# Antibody variants against Pseudomonas MutT

Target, the DNA mismatch repair protein MutT from Pseudomonas (possibly one domain of it): MEFTRDRFNGIIVNASSLPNDPQALQDAVDALVILIENERLALAWVTLPISNAQSIPIFTAAGFSFHSCLTDQLTLVRRPLDQVFVPFIPTHTVGAGAIVINEAGELLVVKERGTQGFKLPGGHVDNAERIQDSIEREVLEETGIESKF

Starting antibody Fv, with heavy (HC) and light (LC) chains each numbered sequentially: VH: EVQLQESGPSLVKPSQTLSLTCSVTGDSVTKGFWSWIRKFPGNKLEYMGYILNNGITIYHPSLKSRISITRDTSKNQYYLQLNSVTTEDTATYYCASNTHYVWGAGTTVTVSS VL: DIVLTQSPATLSVTPGDSVSLSCRASQSISKTLHWYQQKSHESPRLLIKYATTLQSGIPSRFSGSGSGTDFTLSINSVETEDFGMYFCQQGFDGPRTFGGGTKLEIK

Predicted starting complex, target first:
Amino acid sequence: MEFTRDRFNGIIVNASSLPNDPQALQDAVDALVILIENERLALAWVTLPISNAQSIPIFTAAGFSFHSCLTDQLTLVRRPLDQVFVPFIPTHTVGAGAIVINEAGELLVVKERGTQGFKLPGGHVDNAERIQDSIEREVLEETGIESKF
Amino acid sequence: EVQLQESGPSLVKPSQTLSLTCSVTGDSVTKGFWSWIRKFPGNKLEYMGYILNNGITIYHPSLKSRISITRDTSKNQYYLQLNSVTTEDTATYYCASNTHYVWGAGTTVTVSS
Amino acid sequence: DIVLTQSPATLSVTPGDSVSLSCRASQSISKTLHWYQQKSHESPRLLIKYATTLQSGIPSRFSGSGSGTDFTLSINSVETEDFGMYFCQQGFDGPRTFGGGTKLEIK
């Protein structure tokens, strides 16, 4: 089993070096877990092409979890039970904007540097944030004005 | 200690099904991987296939259309069936533990009219 | 299929000689190569697993080396009980395959 080291005290397993024989793969993954524990690595990564899908149960039984999935591949990660940050790449982002009106019926708008015209305040919804909280946060950040949803 | 013993017919007619039993003592057939291997006249060895601990089977591609490996956990046995045999299937048949690297004594099967 | 080529086919030696048996794989199998001994009228016995690991109960005069495609089984000071057939077997990729064997015989 071949792997490379990353800058975060982790390793990236070379999936093309993995045996397709189930017994040989099990033995290789067992040895990898021992290496991770002896060296106290923060993370171990493997990206399996869809053709290696039969390898998934051996890796998950060894403590690897799903990280990300593309059409033709699945990335798995193993970390100690400690709360170690694992990079996440979202598949989608959600944008939210606000129509903010004062008591005189006037519309709040913003002007971005380098563009012509005005637009509504807004931006991306942060991970695990409620949409209404995101809108209130973005209005305050972009305009300095507190608003009520 | 793990021990394996093959049993079955020593003579099978062409076009019939060869059926062999492996009796296992010292470990459970639900643990590890269990295989069938044969040795042809002339000392050529062929790995026929094996059954995994979860019951999934993996077969040699040349045998895939006519081989079956099964198990009976209550008897602690696993089985080989080879359909449509020819004289070219004449061999000594071994069962083996992949986990313990232990082989049975072997049973010679002749395919002849 | 991964082809394993063993050489020589026959090796004639006198007890006390030191010998090396070769196994060459048609593609890289890393260290996933096992060595078996089979004496007349016996089932095969594992000698070396994963190219270099001596199986429990096997005399220390047996050793294995190699990785990738080229593997060697060495016997230091052959004893009379060592004569017989020697097979290599790969378990890296399916189907699992055996070499053609080397017959070690008395000169």
């Amino acid at each position: 089993m071949e792997f490379t080291r990353d800058r975060f005290n982790g390793i990236i397993v070379n999936a093309s070096s993995l045996p397709n024989d189930p017994q040989a793969l099990q033995d290789a993954v067992d040895a990898l877990v021992i290496l991770i524990e002896n060296e106290r690595l923060a993370l171990a990564w493997v990206t399996l092409p869809i053709s290696n899908a039969q390898s998934i149960p051996i890796f998950t039984a060894a403590g690897f979890s799903f990280h990300s999935c593309l059409t033709d591949q699945l990335t798995l990660v193993r970390r100690p039970l400690d709360q170690v940050f694992v990079p996440f790449i979202p598949t989608h982002t959600v944008g939210a904007g606000a129509i903010v009106i004062n008591e005189a019926g006037e519309l709040l708008v913003v002007k971005e540097r380098g563009t012509q015209g005005f637009k509504l305040p807004g931006g991306h919804v942060d991970n695990a944030e409620r949409i209404q909280d995101s809108i209130e946060r973005e209005v305050l950040e972009e305009t300095g004005i507190e608003s009520k949803f | 200690e793990v021990q394996l013993q093959e049993s079955g017919p020593s003579l099978v007619k062409p076009s019939q099904t060869l059926s062999l039993t492996c009796s296992v003592t010292g470990d459970s057939v639900t643990k590890g991987f269990w295989s069938w291997i044969r040795k042809f006249p002339g000392n050529k060895l062929e790995y026929m296939g094996y059954i995994l601990n979860n019951g999934i089977t993996i077969y040699h591609p040349s045998l895939k259309s006519r081989i079956s490996i099964t198990r009976d956990t209550s008897k602690n046995q696993y089985y080989l069936q080879l359909n449509s045999v020819t004289t070219e299937d004449t061999a000594t048949y071994y069962c083996a533990s992949n986990t313990h690297y232990v082989w049975g004594a072997g049973t010679t099967v002749t395919v002849s009219s | 299929d991964i082809v394993l080529t063993q050489s020589p086919a026959t090796l004639s030696v006198t007890p006390g000689d030191s010998v090396s048996l070769s196994c060459r794989a048609s593609q890289s199998i890393s260290k996933t190569l096992h060595w078996y001994q089979q004496k007349s009228h016996e089932s095969p016995r594992l000698l070396i697993k994963y190219a270099t690991t001596l199986q429990s109960g096997i005399p220390s005069r047996f050793s294995g080396s190699g990785s990738g495609t080229d593997f060697t089984l060495s016997i230091n000071s052959v004893e009379t009980e060592d004569f017989g057939m020697y097979f290599c077997q790969q378990g890296f990729d399916g189907p699992r395959t055996f070499g053609g064997g080397t017959k070690l015989e008395i000169k």

All structures and binding effects here come from computation rather than measurement.

## 1. LC G91A/D93S

Q: How does a variant with LC Ala91 and Ser93 compare with the starting design?

A: It scores above the start and becomes the running best. LC Asp93 packed against target Asn20 and hydrogen-bonded to its backbone; serine still bonds to that residue but loses the packing. LC Ala91, like the glycine, only grazes target Asp21 and Ala24, while HC Phe33 stops packing against target Pro22. These contacts do not explain the gain.

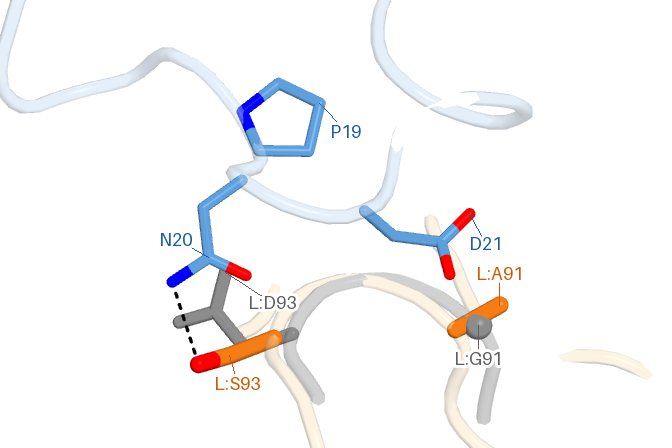
LC G91A/D93S beside target Pro19, Asn20 and Asp21, with old side chains gray, new ones orange and target residues blue. Dashes in these pictures mark polar contacts in a single prediction; the text goes by what most predictions agree on, which may be fewer bonds.

## 2. HC Y101F and LC G94I

Q: What happens when HC Tyr101 loses its hydroxyl and LC Gly94 becomes isoleucine?

A: The variant is less likely to bind, by the model, and is dropped. LC Ile94 keeps the backbone hydrogen bond to target Asn20 and adds packing against target Asp21 and Pro22. However, LC Ser93 loses its bond to target Asn20, and HC position 101 loses its faint contact with target Gln23 and Asp27. Those losses may outweigh the added packing.

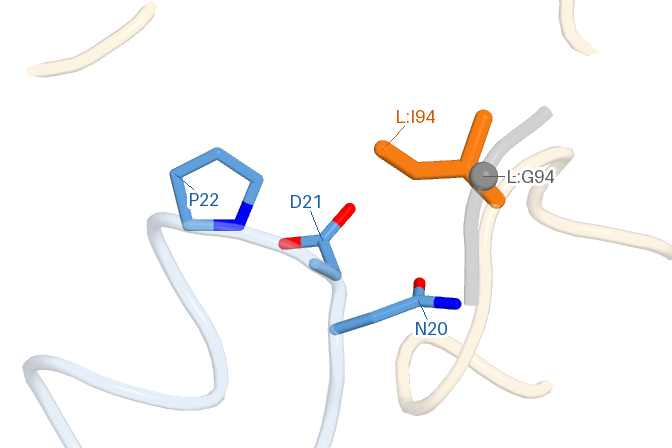
LC G94I beside target Asn20, Asp21 and Pro22.

## 3. HC F33M/N98S and LC G94T/R96H

Q: How does the design fare with these replacements facing target Asn20, Asp21 and Gln23?

A: It scores far below the running best, which stays. Previously, HC Phe33, HC Asn98 and LC Arg96 all contacted target Gln23, and the LC Gly94 backbone bonded to target Asn20. Histidine, shorter and mostly neutral, may not reproduce the arginine's salt bridge to target Asp21, but the variant has no reliable pose in which to check.

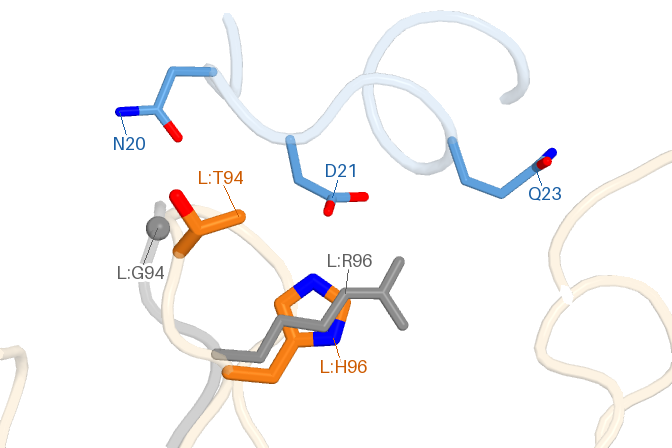
LC G94T/R96H near target Asn20, Asp21 and Gln23.

## 4. HC N98L and LC T32Q/G94P/R96H

Q: What if LC His96 comes with HC Leu98, LC Gln32 and LC Pro94?

A: Binding is far less likely, by the model, and nothing is kept. Leucine puts a nonpolar side chain where HC Asn98 met target Gln23, proline constrains the backbone that bonded to target Asn20, and glutamine lengthens a residue that skimmed target Ala24. The arginine is also gone again. Without a dependable structure, the cause remains open.

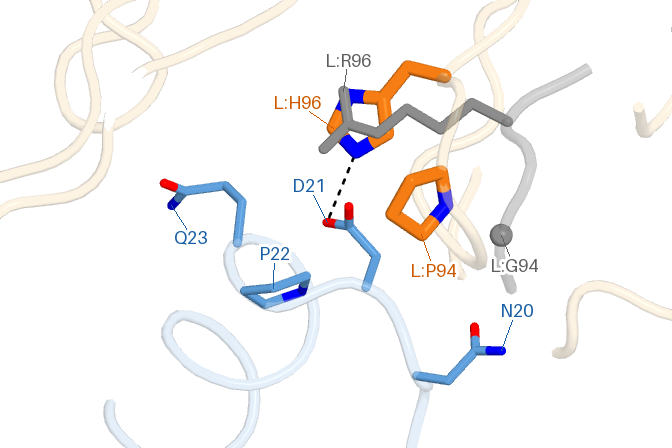
LC G94P/R96H near target Asn20, Asp21, Pro22 and Gln23.

## 5. HC F33S/L52F/N98Y and LC R96N

Q: What comes of redistributing the HC aromatic rings while LC Arg96 becomes asparagine?

A: The result scores far below the running best and is discarded. One side chain that packed against target Gln23 shrinks and another grows, while a ring replaces the leucine against target Pro22. The positive charge facing target Asp21 also disappears. Together these may spoil the fit, though the new contacts cannot be predicted with confidence.

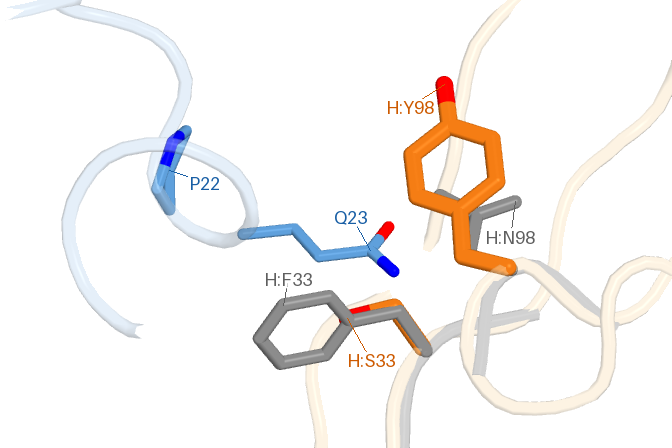
HC F33S/N98Y, laid onto the earlier design's pose, near target Pro22 and Gln23.

## 6. HC F33Y and LC R96S

Q: How does a hydroxyl added to HC Phe33 combine with serine at LC position 96?

A: By the model, this variant is far less likely to bind, so the running best stands. Serine cannot form the arginine's salt bridge to target Asp21 and may be too short to reach target Gln23, which the new hydroxyl could also crowd. Both ideas are inferences, since no trustworthy pose emerges.

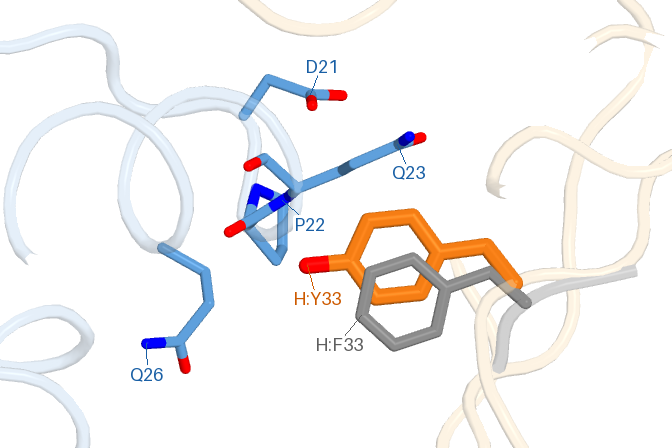
HC F33Y, laid onto the earlier design's pose, near target Asp21, Pro22, Gln23 and Gln26.

## 7. LC G94L/R96N

Q: What does pairing LC Leu94 with LC Asn96 do?

A: The pair scores above the running best and is carried forward. Leucine trades glycine's backbone bond to target Asn20 for packing against target Asn20 and Asp21. Asparagine gives up the salt bridge and the bond to target Gln23, but hydrogen-bonds to and packs against target Asp21.

Elsewhere, HC Thr99 now bonds to and packs against target Gln23, and HC Phe33 regains target Pro22, while HC Asn98, LC Phe92 and LC Ser93 lose hydrogen bonds. LC Asn96 also appeared in variant 5, so the accompanying replacements seem to matter.

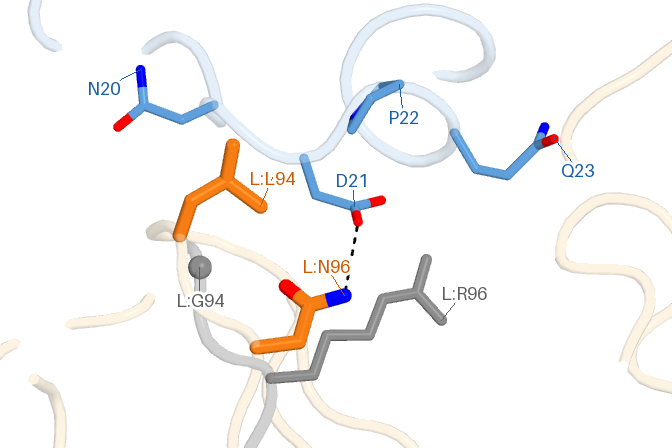
LC G94L/R96N beside target Asn20, Asp21, Pro22 and Gln23.

## 8. HC I58V/Y101S

Q: What is the effect of smaller side chains at HC positions 58 and 101?

A: This variant scores below the running best and is set aside. Valine, one carbon smaller than isoleucine, no longer rests against target Pro22, and serine loses tyrosine's marginal contact with target Gln23 and Asp27. HC Thr99 swaps its packing against target Gln23 for a backbone bond. New contacts from HC Tyr50 to target Pro22 and from LC Leu94 to target Asn20 apparently do not compensate.

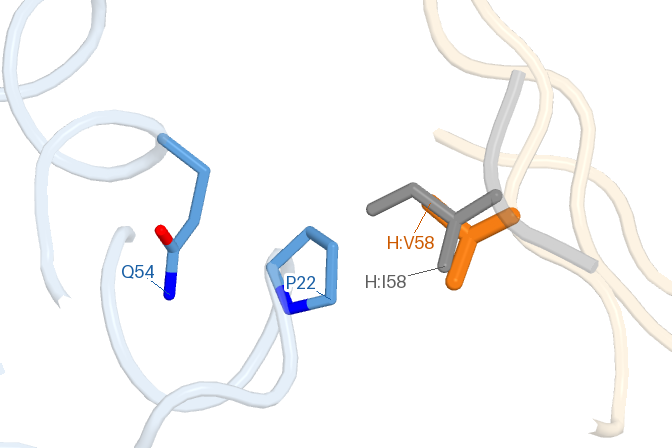
HC I58V near target Pro22 and Gln54.

## 9. HC N54H and LC Y50W/L94I/N96D

Q: How does the design respond to HC His54 with LC Trp50, Ile94 and Asp96?

A: It becomes far less likely to bind, by the model, and the replacements are dropped. LC Asn96 bonded to target Asp21, so an aspartate there may bring like charges together. Tryptophan lacks the hydroxyl of LC Tyr50, which bonded to target Asp27. LC Leu94 lay against target Asn20 and Asp21, and HC Asn54 only brushed target Pro57. The new pose is too uncertain to interpret.

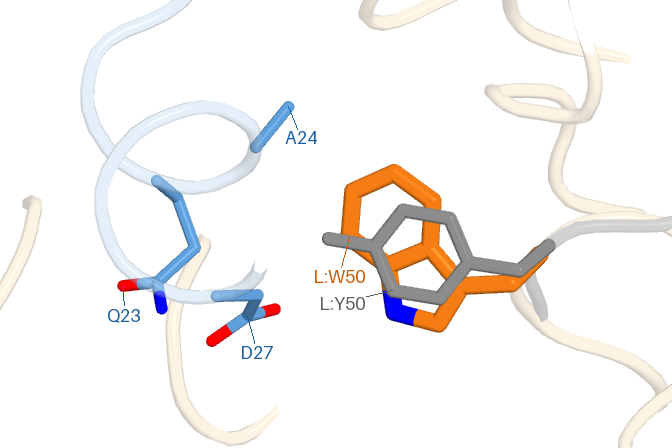
LC Y50W, laid onto the earlier design's pose, near target Gln23, Ala24 and Asp27.

## 10. HC Y50S/I58K/T99S and LC Y50L

Q: What follows from replacing Tyr50 in both chains, along with HC Ile58 and Thr99?

A: The variant scores far below the running best, which is retained. HC Tyr50, HC Thr99 and LC Tyr50 hydrogen-bonded to target Asp21, Gln23 and Asp27, respectively. Serine lacks tyrosine's reach, leucine lacks its hydroxyl, and lysine brings charge to a nonpolar contact with target Pro22. Any of these could contribute, but the model cannot place the variant reliably.

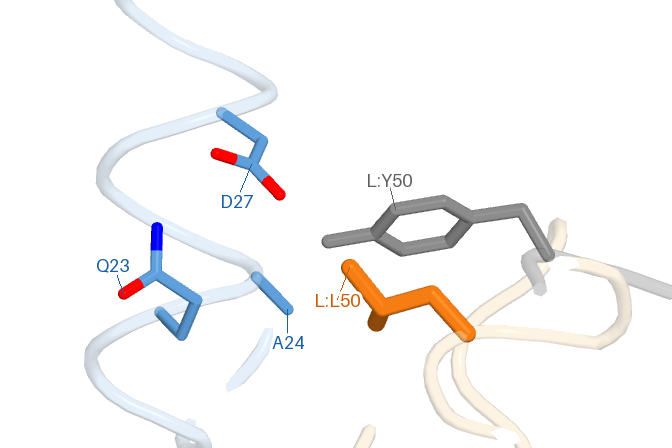
LC Y50L near target Gln23, Ala24 and Asp27.

## 11. HC T99V and LC L94P

Q: How do valine at HC position 99 and proline at LC position 94 fare?

A: Together they make binding far less likely, by the model, and neither is kept. Valine resembles threonine in shape but has no hydroxyl, and it loses the hydrogen bond and nearly all contact with target Gln23. Proline still packs against target Asn20 and Asp21. Nearby, LC Phe92 regains a backbone bond to target Asp21, but it and LC Ala91 lose some packing. The missing hydroxyl is a plausible cause, as is a stiffer LC loop.

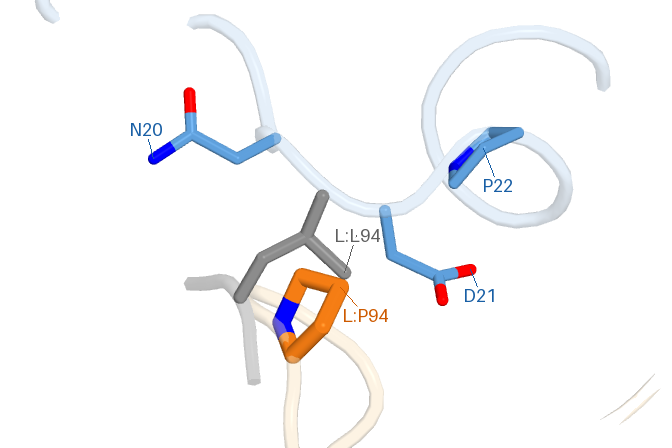
LC L94P beside target Asn20, Asp21 and Pro22.

## 12. HC G32N and LC F92W/S93D/N96R

Q: What if LC Asp93 and Arg96 return, joined by LC Trp92 and HC Asn32?

A: The combination scores above the running best and takes its place. Tryptophan extends phenylalanine's packing against target Ser17 and Pro19 to Leu18, and its backbone bonds to target Asp21 as well as Asn20. LC Asp93 bonds to and packs against target Asn20, which serine scarcely reached. LC Arg96 restores the salt bridge to target Asp21 in place of asparagine's hydrogen bond. HC position 32 makes no lasting contact before or after, suggesting that the gain comes from the LC replacements, though none is isolated.

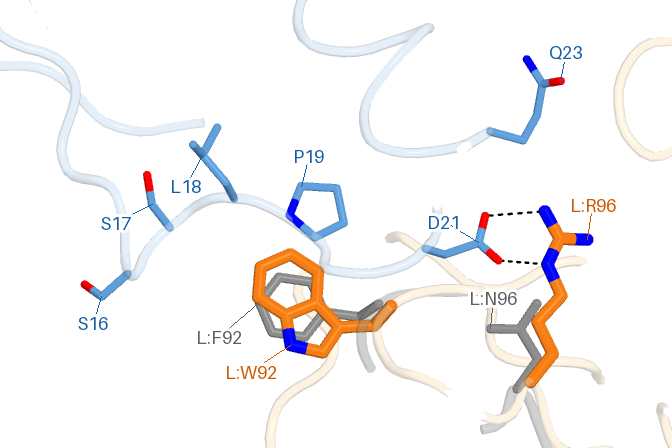
LC F92W/N96R beside target Ser16, Ser17, Leu18, Pro19, Asp21 and Gln23.

## 13. HC L52M and LC D93V

Q: What results from a flexible methionine at HC position 52 and a nonpolar valine at LC position 93?

A: The model rates this variant less likely to bind, leaving the running best unchanged. Methionine keeps leucine's contact with target Pro22 and also reaches target Ile58. Valine loses aspartate's hydrogen bond and packing with target Asn20, and HC Thr99 stops packing against target Gln23. These losses may dominate, even though LC Leu94 gains a backbone bond to target Asn20.

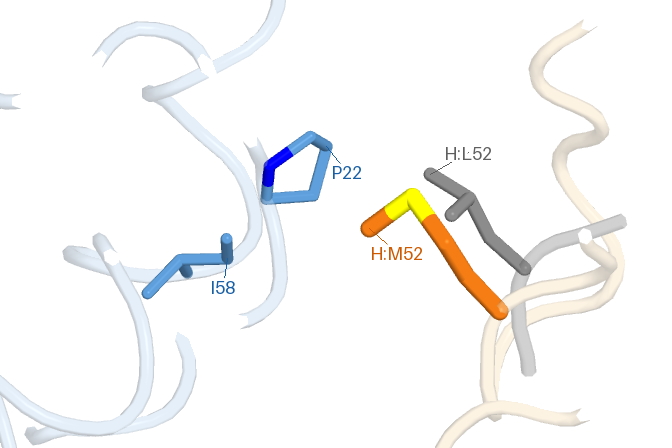
HC L52M beside target Pro22 and target Ile58.

## 14. HC N54V and LC W92F

Q: What happens when LC Trp92 reverts to phenylalanine and HC Asn54 becomes valine?

A: The variant scores below the running best and is not adopted. Phenylalanine keeps the backbone bonds and the packing against target Leu18 and Pro19, but loses target Ser17. This suggests that the larger ring helps, although HC Val54 also loses a glancing contact with target Pro57.

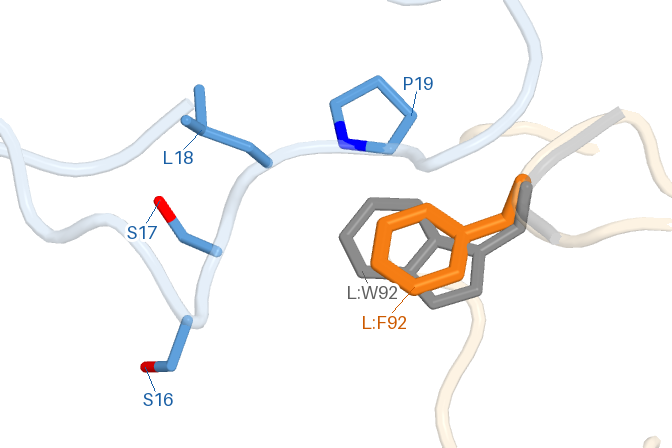
LC W92F beside target Ser16, Ser17, Leu18 and Pro19.

## What this target wants from a binder

The overall best is variant 12: VH: EVQLQESGPSLVKPSQTLSLTCSVTGDSVTKNFWSWIRKFPGNKLEYMGYILNNGITIYHPSLKSRISITRDTSKNQYYLQLNSVTTEDTATYYCASNTHYVWGAGTTVTVSS VL: DIVLTQSPATLSVTPGDSVSLSCRASQSISKTLHWYQQKSHESPRLLIKYATTLQSGIPSRFSGSGSGTDFTLSINSVETEDFGMYFCQQAWDLPRTFGGGTKLEIK

It differs from the start by HC G32N and LC G91A/F92W/G94L. It scores far above the starting design, with moderate confidence in its predicted interface.

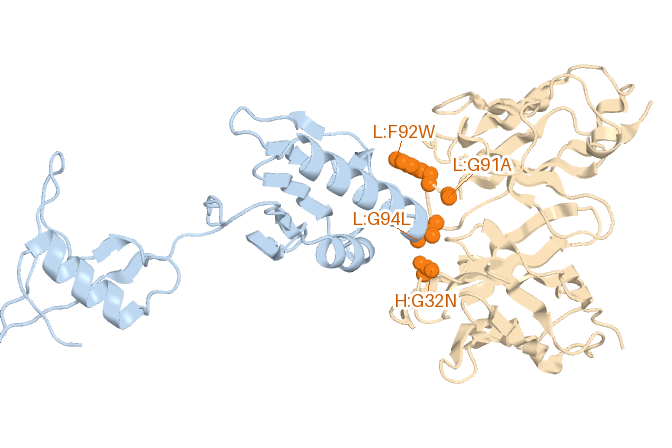
The final complex, with the target pale blue, the binder pale orange and side chains that differ from the start as orange spheres.

The predictions favor a binder centered on target Ser17 to Gln23. For packing, they favor a large aromatic at LC 92 over target Ser17 to Pro19, leucine at LC 94 along target Asn20 to Pro22, and nonpolar HC Phe33, Leu52 and Ile58 around target Pro22.

They also favor matched polar partners: LC Asp93 for target Asn20, HC Tyr50 and LC Arg96 for target Asp21, HC Thr99 for target Gln23, and LC Tyr50 for target Asp27. Asparagine at LC 96 is tolerated alongside LC Leu94.

The predictions argue against removing those hydroxyls, shortening HC Ile58, making LC 93 nonpolar, or placing proline at LC 94 or an acid at LC 96. Every variant combines replacements, so each preference for a single position remains an inference.